The starting design is a 74-residue minibinder that lays two helices against a DUF6894 domain-containing protein from Devosia.

The target sequence is: MERYFFNHRDADGHLEMDIDGIILPSLNNALDEASFAARGAVALAEQQTEGCFEIEDAGRRLVARVPYAVRDEN

The starting binder is: EEEEEEEEEEERLERILRFIIEYLQRYLAAFERARANADDDDDDALSEEELFEMFIASFRNFLRFIMSILSKRQ

Co-folded model of the target and the binder:
């Protein structure tokens, strides 16, 4: 069990820091949460959107990045 | 015109609700697994109490992210 923080960086480079974090069993669980959130961002987009979830461990070290992008393409 | 905007908003709400439901179903499956493992002793098993706290923290964070997306598009 370790606390993971799920920071969100949008297309403008704005970083929204996760202050509370989530205590999860492993990095795999953190990746699952970020991936699901990323799919939610894509599913809810009306137009092109992109961003990235930056997963940090309890020491505020970046341990994973989950990018997402939606293209409003033909 | 006003009716068309309501229909589009209603469709967006439906997508949001569907995605929230999928999120809840993920955790419901995890709860069922935790309950089954409580009888069989699995080293990887989370207690129902631990999983509930994980779910609450994760869901709160997920909702905050969804609301952030919605405010950017409204």
């Amino acid at each position: 069990m370790e606390r993971y923080f799920f920071n969100h960086r949008d297309a403008d480079g704005h970083l929204e820091m996760d202050i509370d974090g989530i205590i999860l069993p492993s990095l795999n669980n953190a990746l699952d949460e970020a991936s699901f959130a990323a799919r939610g961002a894509v599913a809810l987009a009306e137009q092109q959107t992109e961003g990235c979830f930056e997963i940090e461990d309890a020491g505020r070290r970046l341990v994973a990045r989950v990018p997402y992008a939606v293209r409003d393409e033909n | 015109e006003e009716e068309e905007e309501e229909e589009e908003e209603e469709e967006r709400l439906e997508r949001i609700l569907r995605f929230i439901i999928e999120y809840l179903q993920r955790y419901l499956a995890a709860f069922e697994r935790a309950r089954a493992n409580a009888d069989d002793d699995d080293d990887d098993a989370l207690s129902e109490e631990e999983l509930f706290e994980m779910f609450i923290a994760s869901f709160r964070n997920f909702l905050r992210f969804i609301m952030s997306i919605l405010s950017k598009r409204q």

All the structures and binding effects described here are computed estimates that experiments would have to confirm.

Both binder helices meet the target helix running through E33, F36, A37, G40, A41 and L44. From the binder's helix 1, I16 touches target L44, F19 covers target F36, R39 and G40, and Y23, R26 and Y27 gather around target E33 and F36. From helix 2, S58 hydrogen-bonds to target E33, F65 sits among target H8, A37, A41 and F53, and R64 and K72 form salt bridges with target D18 and D10, respectively. Each step mutates the best design so far, the parent.

Step 1 combines Y23->K with S68->R and is predicted to boost binding. In helix 1, K23 keeps the tyrosine's contact with target F36 and adds a salt bridge to target E33, while R26 and Y27 lose their polar bonds to that glutamate. In helix 2, S68 only grazes target E16, whereas the longer arginine hydrogen-bonds to target H8 and pairs with target D10 and E16. Both mutations bring positive charge to acidic patches, so either could be responsible, and both are carried forward.

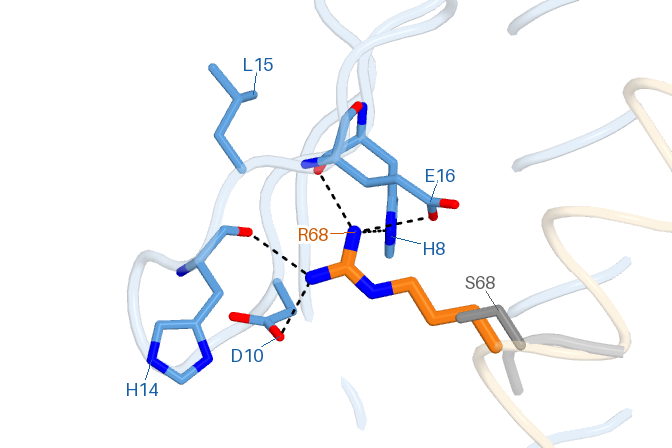
S68->R beside target H8, D10 and E16, with the old side chain in gray, the new one in orange and target residues in blue. Only one of the repeated predictions is pictured each time, with dashes for its possible hydrogen bonds; the text goes by what most predictions agree on, which may be fewer bonds.

Step 2, I16->V with E48->P, ranks about the same as the parent, which stays. Valine is one carbon smaller than isoleucine but still reaches target L44. Position 48, in helix 2, has no lasting contact with the target as either residue.

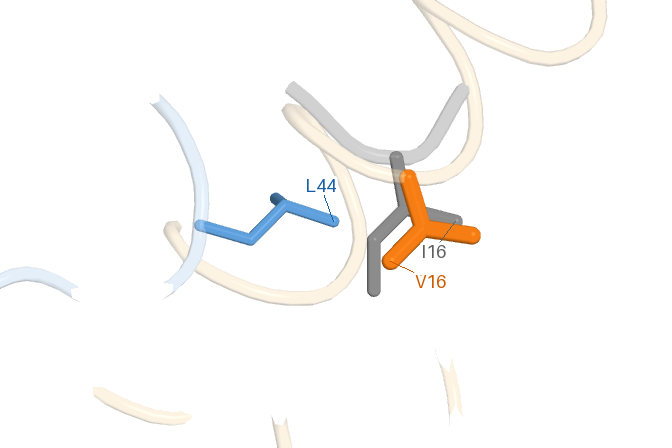
I16->V next to target L44.

In step 3, R12->V and F59->L give a design that ranks better and becomes the parent. R12 in helix 1 gives up its salt bridge to target E46, and the valine just brushes target L44. Position 59 in helix 2 stays off the interface, but R15 and I69 now meet target L44, and F62 meets target G40. The helices may be settling more closely onto the target, through either mutation or both.

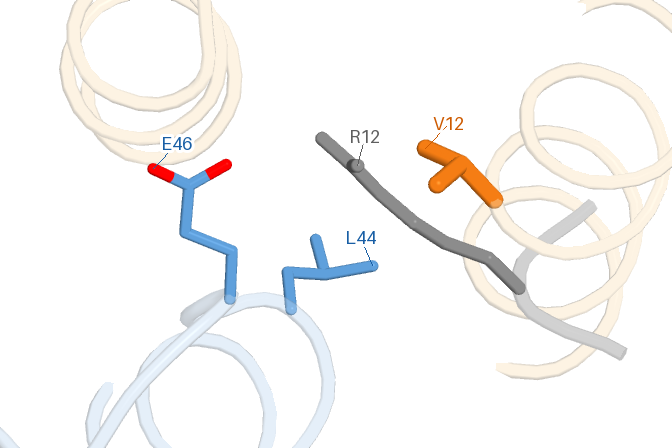
R12->V with target L44 and E46.

Step 4 pairs F19->W with R73->M and is predicted to diminish binding sharply, so neither is kept. The larger ring at position 19 trades target R39 and A43 for target A37 and L44, and F62 loses its hold on target A37 and G40, which suggests crowding between the binder's aromatics. At the end of helix 2, methionine loses the arginine's hydrogen bond to the backbone of target L44 and its contact with target E46. Either disruption could explain the drop.

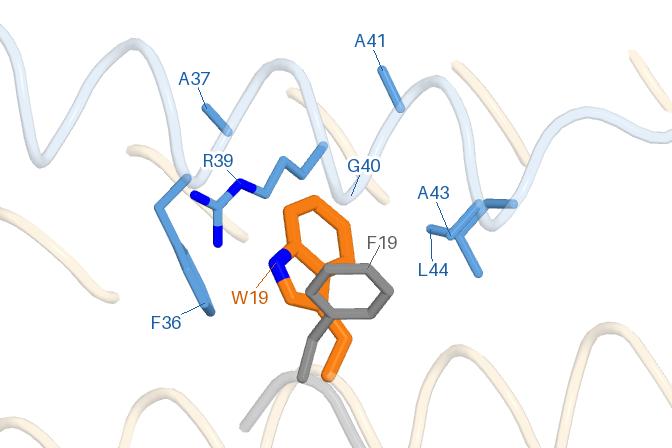
F19->W among target F36, A37, R39, G40, A43 and L44.

With I16->V and S71->A in step 5, predicted binding is essentially unchanged, and the parent stands. Valine again preserves the contact with target L44, and neither serine nor alanine at position 71 of helix 2 engages the target.

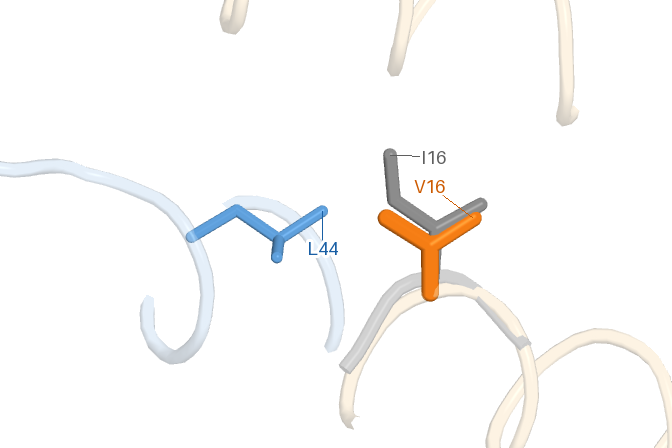
I16->V and the neighboring target L44.

Step 6 introduces R15->K and Q25->R, both in helix 1, and ranks about level with the parent. Lysine, another long hydrogen-bond donor, reproduces the arginine's bond to the backbone of target A43 and its contact with target L44. Position 25 finds no steady partner on the target, and neither mutation is retained.

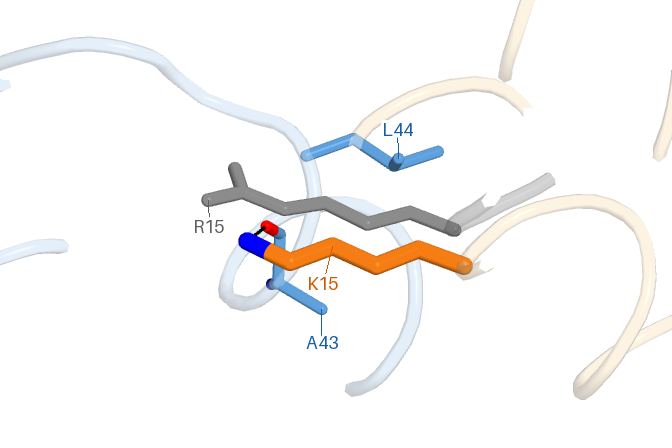
R15->K beside target A43 and L44.

Step 7, S58->Q with F62->W, ranks worse and is set aside. Glutamine keeps the hydrogen bond to target E33 and also leans on target L24, while tryptophan stays against target F36 and A37 but loses target G40. Elsewhere, R26 leaves target F36, A57 leaves target I22, and R68 loses its bond to the backbone of target H8. Enlarging side chains a turn apart may prop helix 2 away from the surface, though their effects cannot be separated.

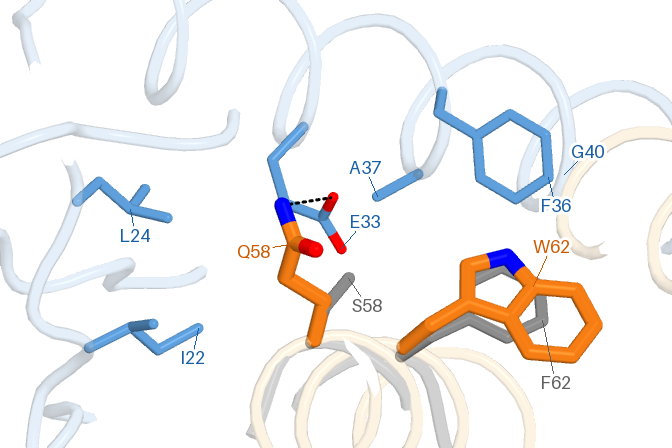
S58->Q and F62->W with target I22, L24, E33, F36, A37 and G40.

Step 8 makes I16->V alone and leaves the ranking about where it was. The contact with target L44 persists, and a new salt bridge between K72 and target D12 brings no evident advantage. The parent keeps its isoleucine.

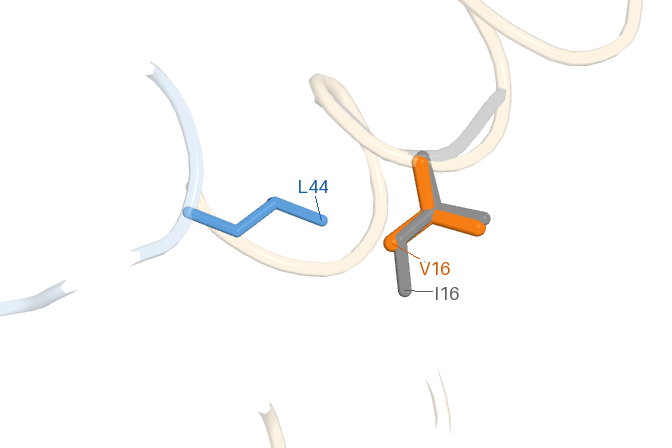
I16->V against target L44.

In step 9, the single mutation E1->S is predicted to boost binding and is carried forward. Neither residue at the binder's N-terminus holds a contact with the target, so the interface does not explain the gain. Shedding a negative charge could ease long-range repulsion from this acidic target, but that is conjecture.

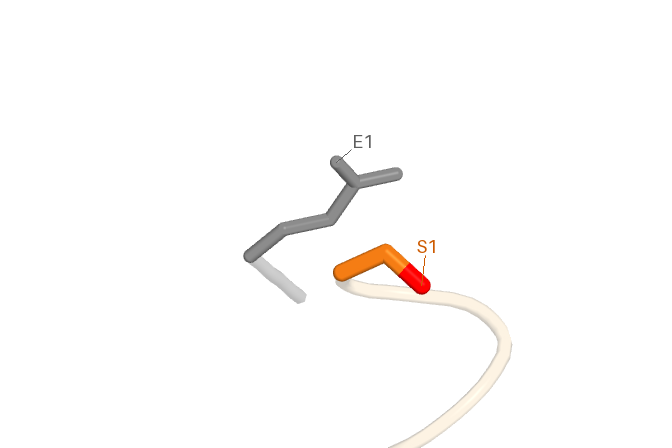
E1->S, with no target residue near enough to be drawn.

Step 10 brings E2->P and I69->L, and the pair ranks better, giving a new parent. Position 2 is away from the target at the start of helix 1, where a helix readily accommodates proline. In helix 2, I69 touches target A41, L44 and A45, whereas leucine keeps only target A41. Meanwhile F65 shifts from target F6 to target A41 and N61 gains a hydrogen bond to target D18, while F62 loses target G40 and R64 loses a backbone bond to target F6. Helix 2 may be seated more comfortably, but this mixed exchange gives no clear cause.

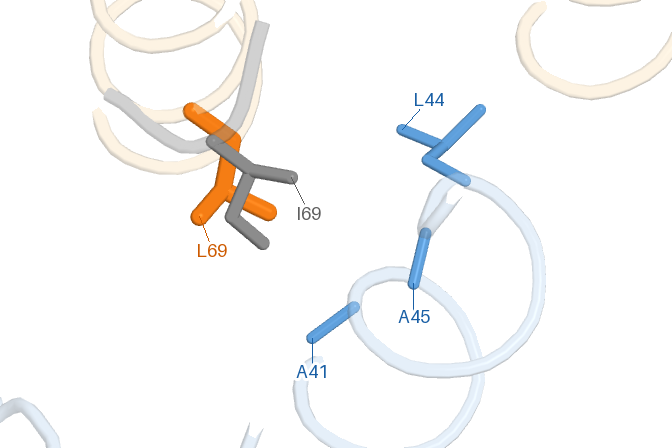
I69->L near target A41, L44 and A45.

Step 11 makes E8->L, I66->K and R73->Y together, and ranks far worse. The variant cannot be placed reliably on the target, so only the parent's contacts offer clues. Replacing E8 removes a charge lying close to target E46, which seems unlikely to hurt. However, lysine puts a charge where I66 makes a hydrophobic contact with target L44, and tyrosine cannot reproduce the salt bridge from R73 to target E46. These helix 2 mutations are the likelier culprits, and all three are dropped.

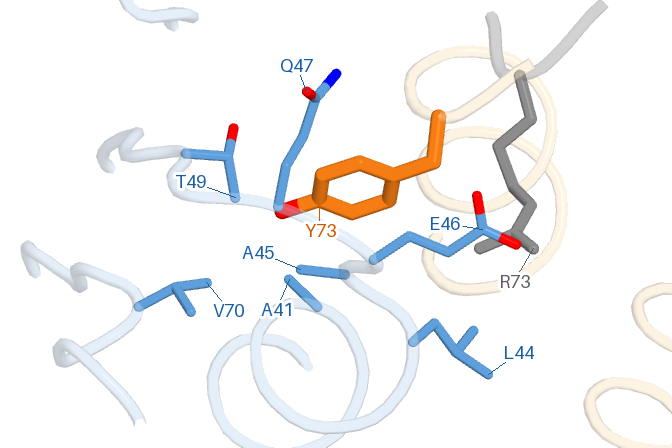
R73->Y, with the variant overlaid on the parent's pose, near target A41, L44, A45 and E46.

In step 12, D41->E, D43->P and N61->S are together predicted to boost binding, and all pass into the parent. The first two lie in the loop between the binder's helices, clear of the target. In helix 2, serine keeps the contact with target I22 but lacks the asparagine's hydrogen bond to target D18. A57 also slips from target I22, and R68 loses its salt bridge to target E16. These losses do not account for a gain; a proline that stiffens the loop is one possible explanation.

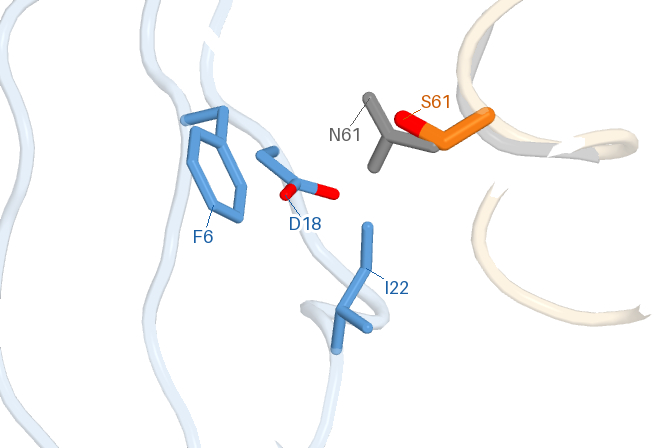
N61->S with target F6, D18 and I22.

Step 13, S58->W with K72->M, is predicted to diminish binding greatly and is discarded. No dependable binding arrangement emerges for it. In the parent, the small S58 hydrogen-bonds to target E33 and K72 pairs with target D10. A bulky indole may not fit the first site, and neutral methionine cannot form a salt bridge at the second. The earlier setback with glutamine at 58 also fits a shortage of room, but neither step isolates that position.

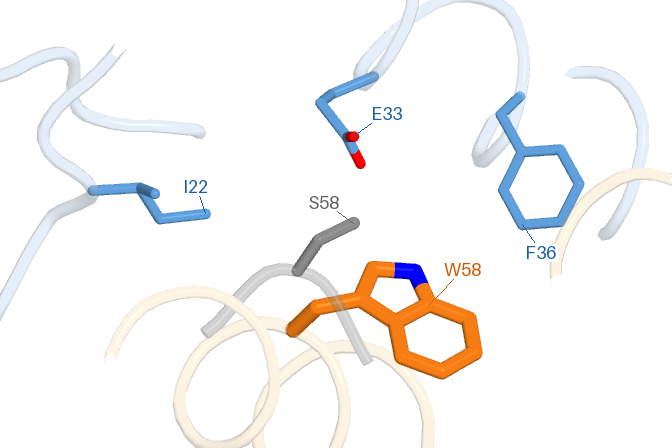
S58->W beside target I22, E33 and F36.

A57->D, in step 14, makes no appreciable difference to the ranking and is not adopted. Alanine and aspartate both merely skim target I22, so this helix 2 position seems peripheral enough to tolerate a charge.

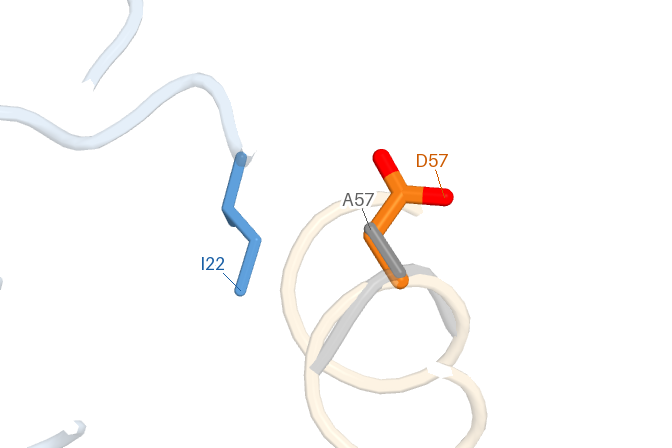
A57->D next to target I22.

Step 15 applies I16->V to the current parent, with a neutral result. Either branched hydrophobic side chain rests on target L44, and isoleucine stays.

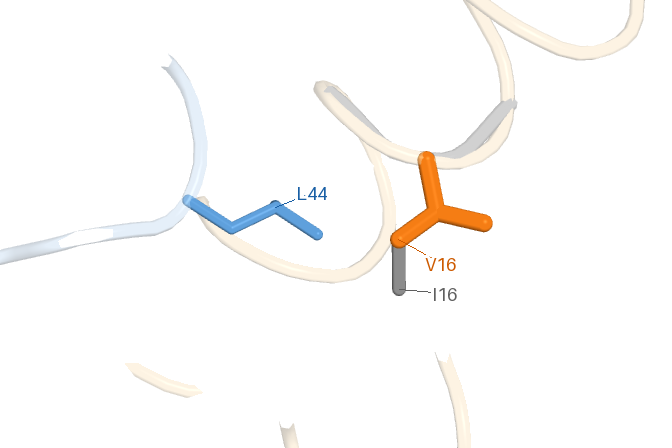
I16->V alongside target L44.

Step 16 couples E5->Q with R15->K and ranks much like the parent, which remains in place. Neutralizing position 5, early in helix 1, alters no steady target contact. Lysine once more stands in for arginine against target A43 and L44.

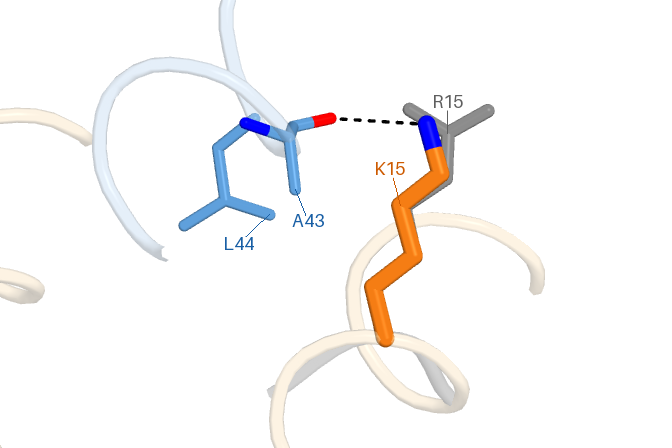
R15->K with target A43 and L44.

For R15->K with L24->T in step 17, predicted binding is again about the same, and neither is kept. Lysine maintains the backbone bond to target A43 and the contact with target L44. Position 24 in helix 1 stays out of the interface whether it is hydrophobic or polar.

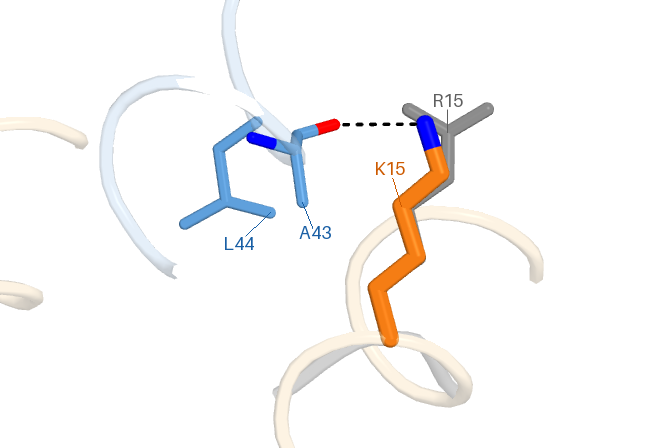
Target A43 and L44 around the binder's R15->K.

Step 18 joins E5->Q and A57->D and roughly ties with the parent, leaving it unchanged. Position 5 remains free of the target, and position 57 keeps only its glancing contact with target I22.

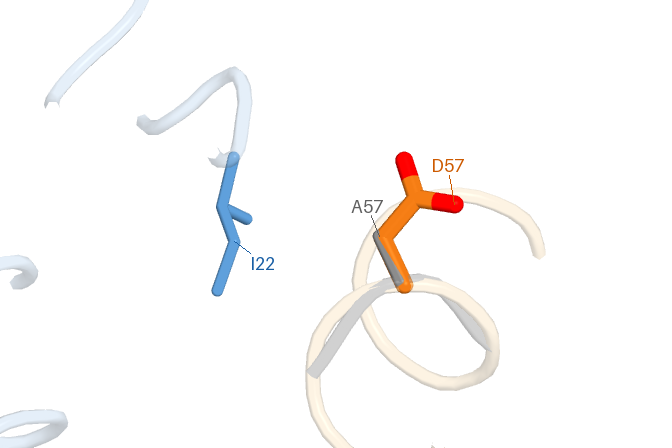
A57->D and the nearby target I22.

Step 19 makes Y27->I alone, ranks far worse and is rejected. Although Y27 touches target E33 in the starting design, it has no steady target contact in this parent, and neither does isoleucine. The changes appear on the other helix, where F62 loses target A37, I66 loses target G40 and L69 gains target L44. The tyrosine may therefore help hold the binder's helices in register, in a way that a shorter, beta-branched side chain cannot.

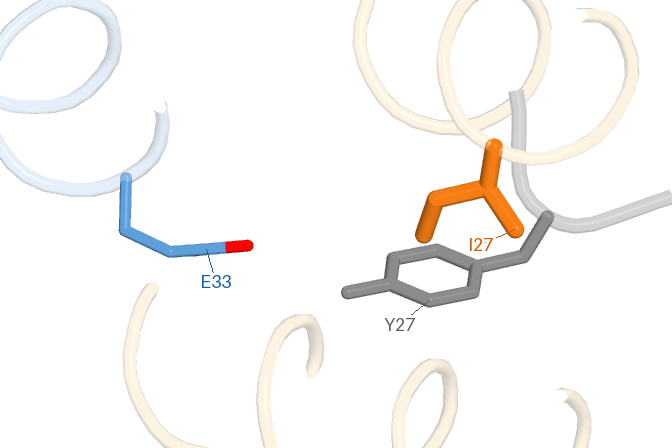
Y27->I near target E33.

The best design overall comes from step 12. It carries E1->S, E2->P, R12->V, Y23->K, D41->E, D43->P, F59->L, N61->S, S68->R and I69->L. It ranks far better than the start, and its interface is predicted with confidence.

Its sequence is: SPEEEEEEEEEVLERILRFIIEKLQRYLAAFERARANADDEDPDALSEEELFEMFIASLRSFLRFIMRLLSKRQ

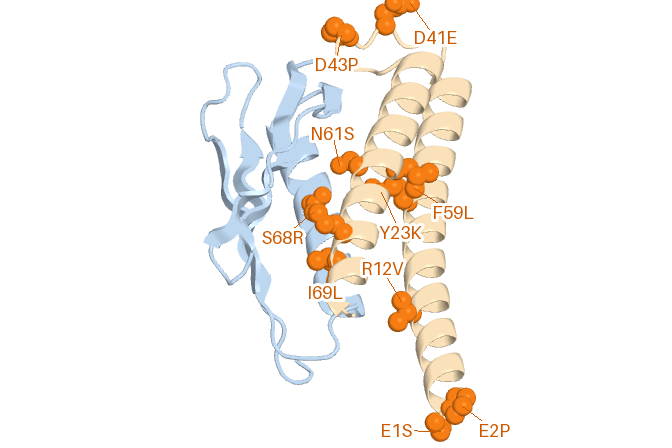
The whole final complex, with the target in pale blue, the binder in pale orange and side chains that differ from the start as orange spheres.

Against this target, the predictions favor a hydrophobic center fitted to the target helix from F36 to L44. Binder F19 and F62 lie against target F36 and the small residues beyond it, F65 reaches from that helix to target H8 and F53, and the aliphatic I16, I66 and L69 cover target G40, A41 and L44. Valine serves about as well as isoleucine at binder position 16.

Around that center, they favor long, positively charged side chains facing the target's acids and exposed backbone. K23 pairs with target E33, R64 with target D20, K72 with target D10 and R73 with target E46, while R68 ends up lying against target E16 without a salt bridge. Arginine or lysine at position 15 can bond to the backbone of target A43. A small serine at 58 supplies a hydrogen bond to target E33, and the acidic E22 complements target R39.

The predictions disfavor designs that enlarge binder positions 19, 58 or 62, put a charge at 66, or remove the basic side chains at 72 or 73, although each of these changes is seen only alongside others. The case for keeping Y27 over isoleucine is more direct, since that mutation stands alone. Together with the predicted gain from E1->S, it shows that residues with no steady target contact also deserve attention.